# Editing a nanobody against a transketolase C-terminal domain-containing protein

The target, from *Vulcanisaeta distributa*, has the sequence: MIRKIRDNVDKISRIEVRYAEDDPEAFIASYGCTARSALAAVKMLRRDGYKVGFLRLVTLWPFPENAIKNAMRGANTVIVPEMNAGYMANEFRMLGLNVVPIPKLGGEMPTPEEIYSVARGGVTS

The starting binder, a 121-residue nanobody, is: QVQLVESGGGLVQPGGSLRLSCAASGITGSIETMGWYRQAPGKQRELVARSTKDQPTNYADSVKGRFTISRDNDKSTVYLQMNSLKPEDTAVYYCNIIAMLGKIYIIIESWGQGTQVTVSS

Here is the predicted structure of the unmutated complex.
């Protein structure tokens, strides 16, 4: 699928990046209401010695692939908690990243503990 | 409002030259990366040239030696000098900018509208 930049109105994307100064090998990428749980999980992982970065998509569309690549530098693993079947995880896969999805159907948010558990497994494997 | 204004595209014969420019306005932070991408009909958008502060310029292999990117940091403007143009260079050329806002946590990516370059006899 060709990603198109919409005419004139939606050519700007914003991301928030934290915990990236030491070039982590993995990021937890989130958006919307899951971002608070994702940040909490990153803090838990950091406390336990895992070098994991935090990435929040402030703008989902157009997908900010160049900003993401710039922020992730050499990292190749991204953990993607979301409250759907994995829609944003697919966007990261199209960038060629190693995606560890956490899809949550049924209206429940992933908890920080769930994200922590999956992310720890993903970065230690 | 963030705005990228592109100019310099057009129709040119093989072997000819064009100079593209892209001026950024409305960006309140520092511009880290400026560059040009292109998309030919039926193909994926590809990197042409990228200038990142304090790093060597990155060129696509297909344009090395023919295209030169330059930037005017004071005016937030990037240029693409295109020499020895070939029919294969026919595409819509897009300006792309990655900027850090005054806070170190927020990164903006912005695209221009594109300018058509057509190389044909």
């Amino acid at each position: 699928m060709i990603r198109k930049i919409r005419d004139n109105v939606d050519k700007i994307s914003r991301i928030e990046v934290r915990y990236a100064e030491d070039d982590p090998e993995a990021f937890i990428a989130s958006y919307g209401c899951t971002a608070r749980s994702a940040l909490a999980a990153v803090k838990m992982l950091r406390r336990d010695g895992y070098k994991v970065g935090f990435l929040r998509l402030v703008t989902l569309w157009p997908f900010p692939e160049n900003a993401i690549k710039n922020a992730m530098r050499g990292a190749n693993t991204v953990i993607v908690p979301e409250m759907n079947a994995g829609y944003m995880a697919n966007e990261f896969r199209m960038l060629g990243l190693n995606v560890v999805p956490i899809p949550k159907l049924g209206g429940e948010m992933p908890t920080p503990e769930e994200i922590y558990s999956v992310a720890r497994g993903g970065v230690t494997s | 409002q963030v705005q990228l204004v592109e100019s310099g595209g057009g129709l040119v014969q093989p072997g000819g030259s064009l100079r593209l420019s892209c001026a950024a306005s409305g960006i309140t932070g520092s511009i880290e990366t400026m560059g040009w991408y292109r998309q030919a009909p039926g193909k994926q958008r590809e990197l042409v040239a990228r200038s990142t502060k304090d790093q060597p310029t990155n060129y696509a292999d297909s344009v090395k030696g023919r295209f030169t990117i330059s930037r005017d940091n004071d005016k937030s403007t990037v240029y693409l000098q295109m020499n020895s143009l070939k029919p294969e260079d026919t595409a819509v050329y897009y300006c792309n900018i990655i900027a850090m806002l005054g806070k170190i946590y927020i990164i903006i990516e912005s695209w221009g509208q594109g300018t058509q370059v057509t190389v044909s006899s």

Numbering is sequential along each chain, without an antibody scheme. The site comprises a target strand, Ile12 to Val17, and a neighbouring loop and helix, Pro62 to Ala71. The binder's CDR3 runs along the strand, with Tyr105, Ile107, Glu109 and framework Trp111 forming backbone hydrogen bonds to target Val17, Ile15, Ser13 and Lys11, respectively. Binder Tyr37, Ile98 and Glu109 meet the helix around target Asn66.

All structures and outcomes are computed rather than measured, each effect coming from a comparison of predicted interfaces. Every step edits the working design, the best one so far.

## Step 1: I98T, Y105H, E109P and S110N

Once these edits are introduced, the predicted interaction weakens sharply. No reliable complex emerges. Proline lacks a backbone NH, so it may disrupt the pairing of binder Glu109 with target Ser13, although its effect is not isolated.

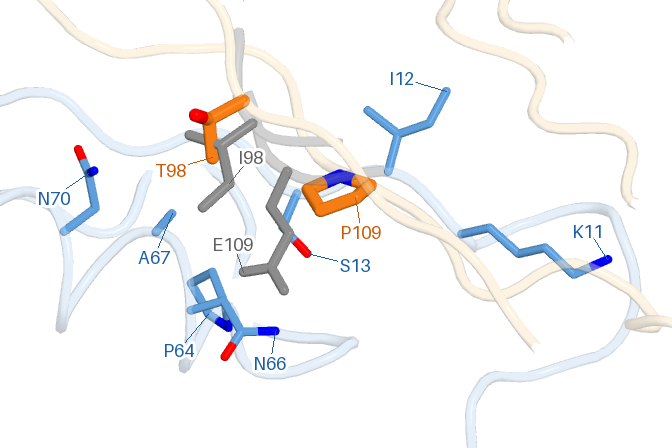
E109P and I98T are overlaid on the earlier pose near target Ser13 and Asn66, with old side chains gray, new ones orange and target residues blue. Throughout, dashed lines are the polar contacts of just the one model drawn; the text follows the consensus of the predictions, so the two can differ.

## Step 2: I98T, Y105G, I107T and E109D

This variant is predicted to be strongly affinity-lowering. Its placement is uncertain. The threonines offer less hydrophobic surface where binder Ile98 meets the helix and Ile107 meets target Ile15 and Val17, and aspartate may be too short to reproduce glutamate's bonds.

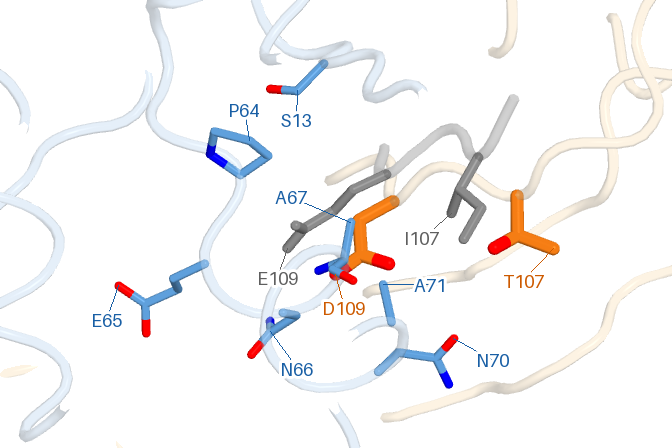
E109D and I107T are overlaid on the earlier pose near target Ser13, Asn66 and Ala67.

## Step 3: I108T

The predicted affinity conferred by I108T exceeds that of the working design, and the edit is kept. Both side chains lie against target Arg14, but the smaller, polar threonine may better suit this charged neighbour. Binder Tyr105 also gains contact with target Glu16, and binder Ile107 with target Ala67 and Ala71.

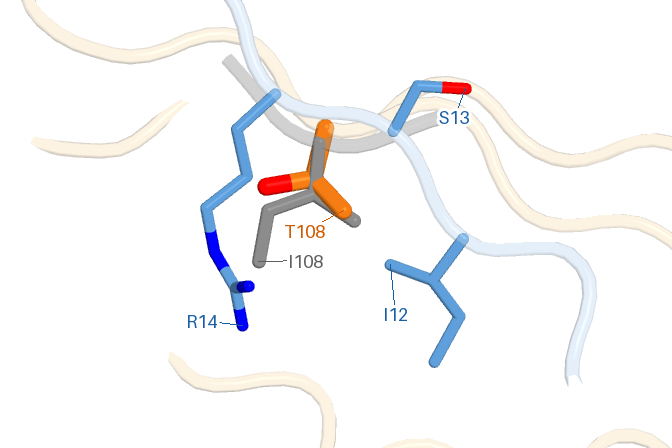
I108T is shown beside target Ile12, Ser13 and Arg14.

## Step 4: I98L, I104E, I107Y and E109R

With these edits, the modelled interaction weakens greatly, leaving no dependable pose. Tyrosine may crowd the hydrophobic patch occupied by binder Ile107. Arginine's side chain probably cannot replace the bonds from binder Glu109 to the backbone of target Glu65, Asn66 and Ala67.

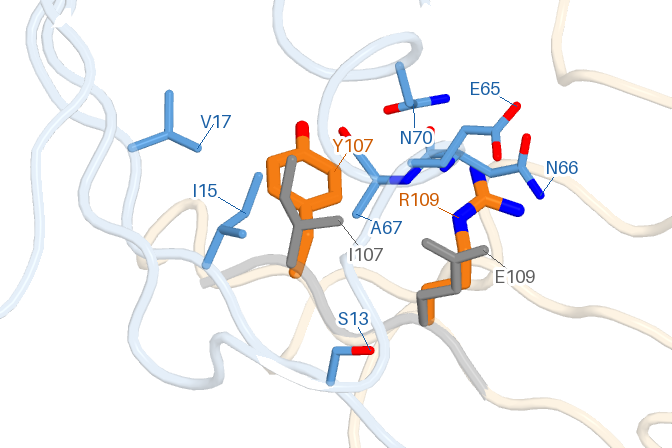
E109R and I107Y are overlaid on the earlier pose near target Ile15, Val17 and Asn66.

## Step 5: Q55G and Y105G

The prediction marks this pair as strongly affinity-lowering and cannot place the binder reliably. Binder Gln55 has no consistent target contact, whereas Tyr105 rests against target Glu16 and Arg18 and hydrogen-bonds to the latter, making its loss the likelier cause.

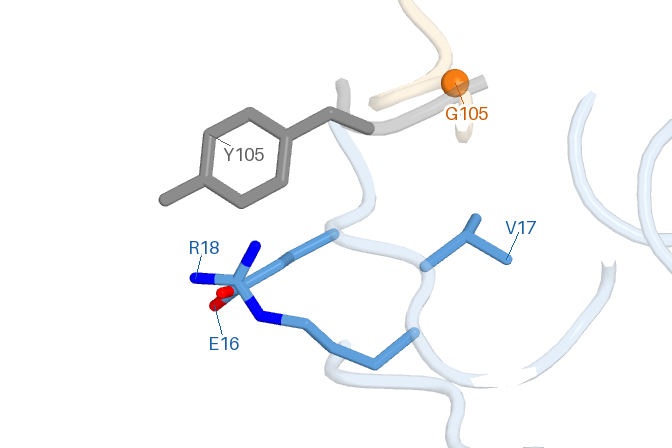
Y105G is overlaid on the earlier pose beside target Glu16, Val17 and Arg18.

## Step 6: T33V, N96S, Y105E and E109K

The computed affinity of this variant trails far behind that of the working design. Binder Asn96 and Glu109 both hydrogen-bond to target Asn66. Shortening one and reversing the other's charge may dismantle that network, but the new geometry is unresolved.

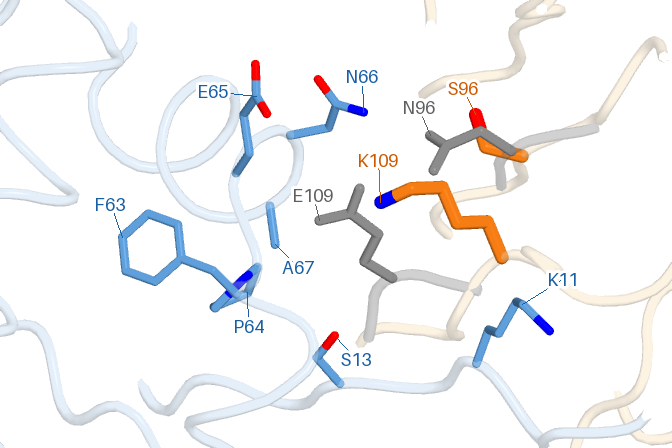
E109K and N96S are overlaid on the earlier pose near target Pro64, Asn66 and Ala67.

## Step 7: T52K, Y105W, I107R and E109Q

Once these edits are made, the predicted interaction weakens severely. Arginine would bring charge into the nonpolar surroundings of binder Ile107, a plausible penalty. With four edits and no trustworthy pose, however, none can be blamed individually.

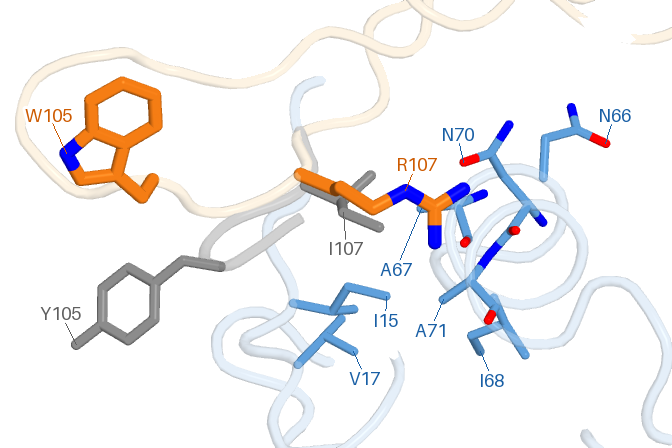
Y105W and I107R are overlaid on the earlier pose near target Ile15, Val17, Ala67 and Ala71.

## Step 8: Y105G

Variant Y105G is computed to be strongly affinity-lowering, with no settled binding mode. This edit alone therefore suffices to explain step 5. In this sequence context, losing the ring's contacts with target Glu16 and Arg18 while adding flexibility may destabilize the strand pairing.

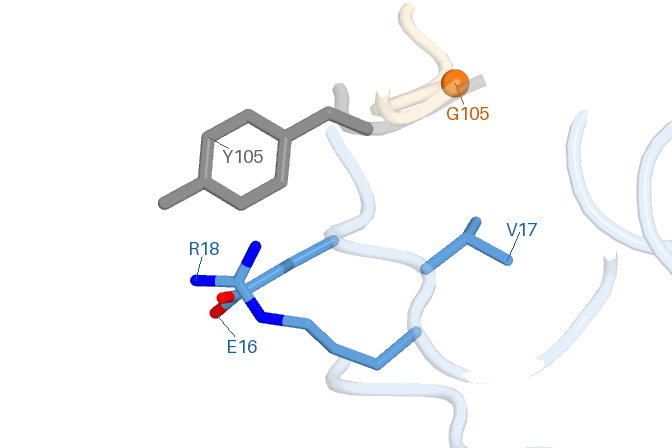
Y105G is superimposed on the earlier pose alongside target Glu16 to Arg18.

## Step 9: E109Y

The expected affinity conferred by E109Y falls far below that of the working design, and the pose becomes uncertain. Binder Glu109 sits at the start of the target helix, where exposed backbone NH groups favor hydrogen-bond acceptors. A bulky ring probably cannot reproduce that fit.

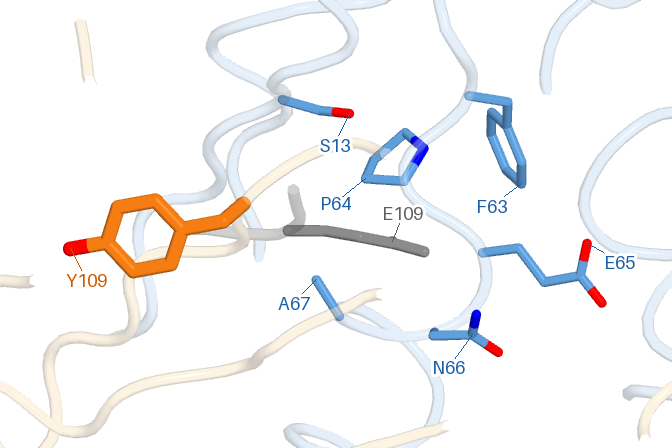
E109Y is overlaid on the earlier pose near target Ser13 and Phe63 to Ala67.

## Step 10: I98L and L101D

Once this pair is introduced, the predicted interaction strengthens greatly, and both edits are carried forward. Binder Leu98 keeps isoleucine's contacts with target Asn66 and Ala67 and also reaches Asn70, suggesting a better fit to the helix. Binder position 101 has no stable target contact before or after, yet may contribute indirectly. Some contacts lapse, including that of binder Ile107 with target Ala71, so contacts explain the gain only partly.

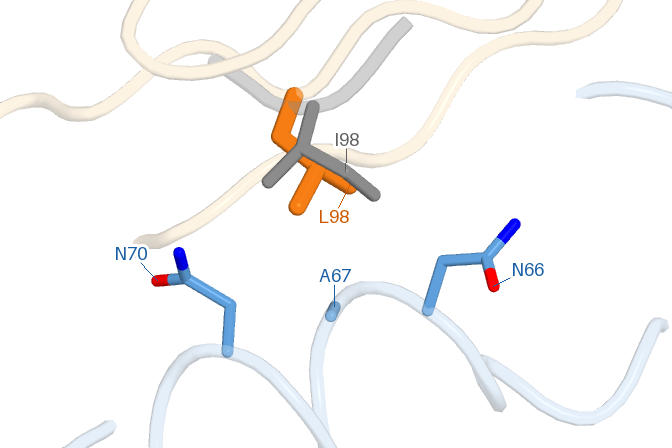
I98L is shown against target Asn66, Ala67 and Asn70.

## Step 11: Y105D and I106A

This variant is modelled as strongly affinity-lowering and yields no convincing complex. Binder Tyr105 leans on target Arg18, and binder Ile106 on target Arg14 and Glu16. Shrinking both probably strips packing from the paired strands.

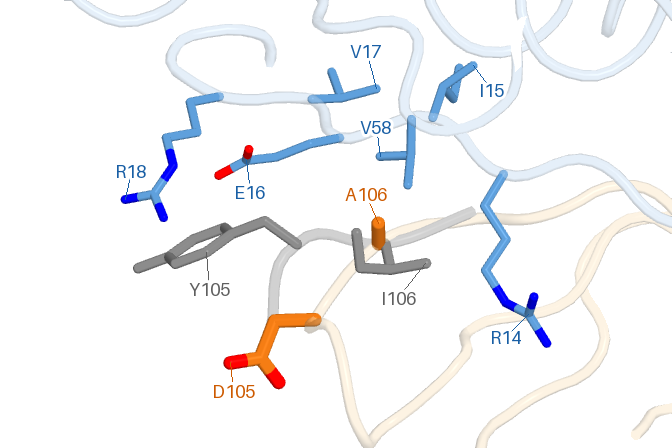
Y105D and I106A are overlaid on the earlier pose along target Arg14 to Arg18.

## Step 12: Y105L, T108H, E109S and S110F

The predicted affinity with these edits trails that of the working design by a wide margin. Binder Thr108 by now hydrogen-bonds to target Arg14, which histidine may not manage, and serine at 109 is probably too short to reach the helix. No reliable pose is available to test either inference.

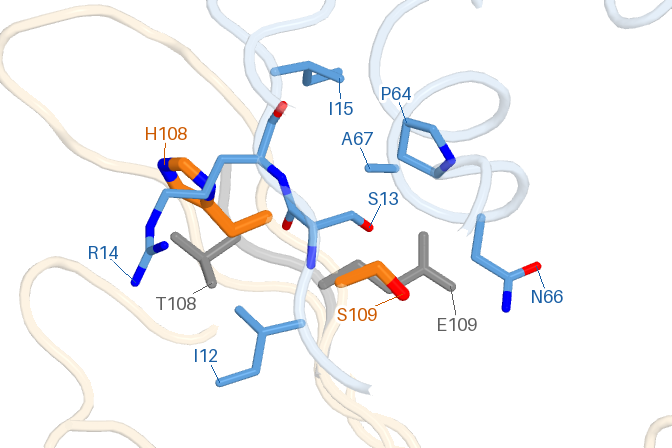
E109S and T108H are overlaid on the earlier pose near target Arg14, Pro64 and Asn66.

## Step 13: L98I and Y105G

With this pair, the computed interaction weakens markedly, and the binder has no well-defined position. The variant undoes the leucine that spans target Asn66, Ala67 and Asn70 and repeats the edit of step 8; either may contribute.

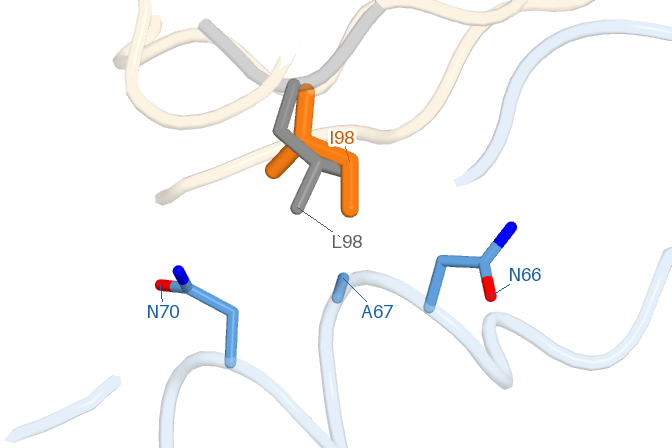
L98I is overlaid on the earlier pose beside target Asn66, Ala67 and Asn70.

## Step 14: A99D, M100I, Y105G and E109Q

This variant is predicted to be affinity-enhancing, and all four edits are kept. Binder Gln109 gives up glutamate's bond to the side chain of target Asn66, retains the bonds to the Ser13, Asn66 and Ala67 backbone, and adds one to that of Phe63. Its amide can donate as well as accept hydrogen bonds, which may explain the addition.

Binder Gly105 loses the packing against target Arg18 but still pairs with Val17, and binder Ile107 regains target Ala71. As before, binder position 99 makes no steady contact and position 100 only grazes target Asn70. The tyrosine is thus dispensable here, although which edit compensates is not established.

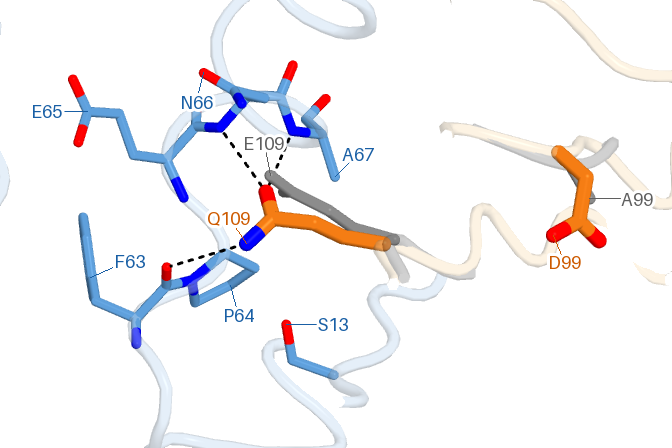
E109Q and A99D are shown with target Ser13 and Phe63 to Ala67.

## Step 15: L98V and Q109E

The modelled affinity conferred by this pair lies far below that of the working design. Binder Val98 touches the same helix residues as leucine, perhaps less snugly. Binder Glu109 loses the bond to target Phe63 while gaining bonds to the Glu65 backbone and Asn66 side chain. Placing its charge near acidic target Glu65 may be costly, but the two edits are not separated.

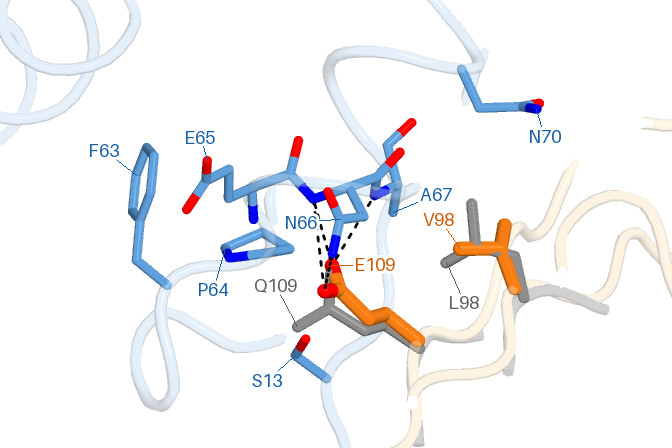
Q109E and L98V are shown with target Phe63 to Ala67 and Asn70.

## The resulting design

The best design comes from step 14 and carries I98L, A99D, M100I, L101D, Y105G, I108T and E109Q. Its interface is confidently modelled, and it is predicted to bind far better than the starting nanobody.

Its sequence is: QVQLVESGGGLVQPGGSLRLSCAASGITGSIETMGWYRQAPGKQRELVARSTKDQPTNYADSVKGRFTISRDNDKSTVYLQMNSLKPEDTAVYYCNILDIDGKIGIITQSWGQGTQVTVSS

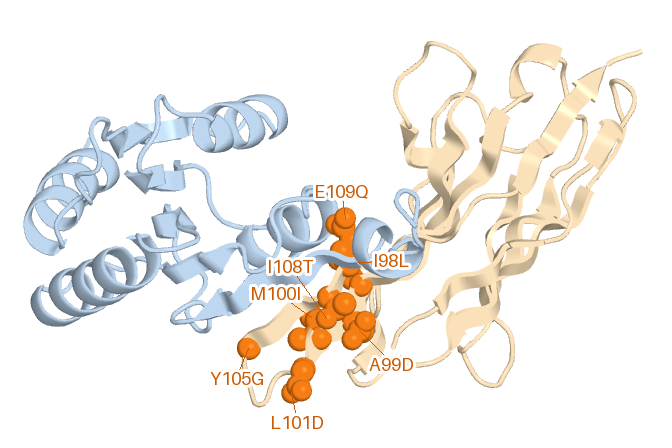
The final complex shows the target in pale blue and the binder in pale orange, with side chains that differ from the start as orange spheres.

## What the target wants from a binder

The predictions favor a binder that pairs with the target strand through the backbone of positions 105, 107, 109 and 111 while holding the adjacent helix. Along the strand, they favor a small, polar threonine at 108 beside target Arg14. Hydrophobic Ile106 and Ile107 persist in the binder, the latter bridging strand and helix, though neither is edited alone.

At the helix, the preferred combination is leucine at binder position 98 and glutamine at 109, whose amide can engage the target backbone, while binder Tyr37 and Asn96 bond to target Asn66. The evidence for leucine and glutamine comes from grouped edits.

The predictions disfavor tyrosine at 109 and, less certainly, proline, short or positive side chains there, as well as polar or bulky replacements at 107. Removing binder Tyr105 is risky and depends on context: glycine is tolerated only alongside A99D, M100I and E109Q.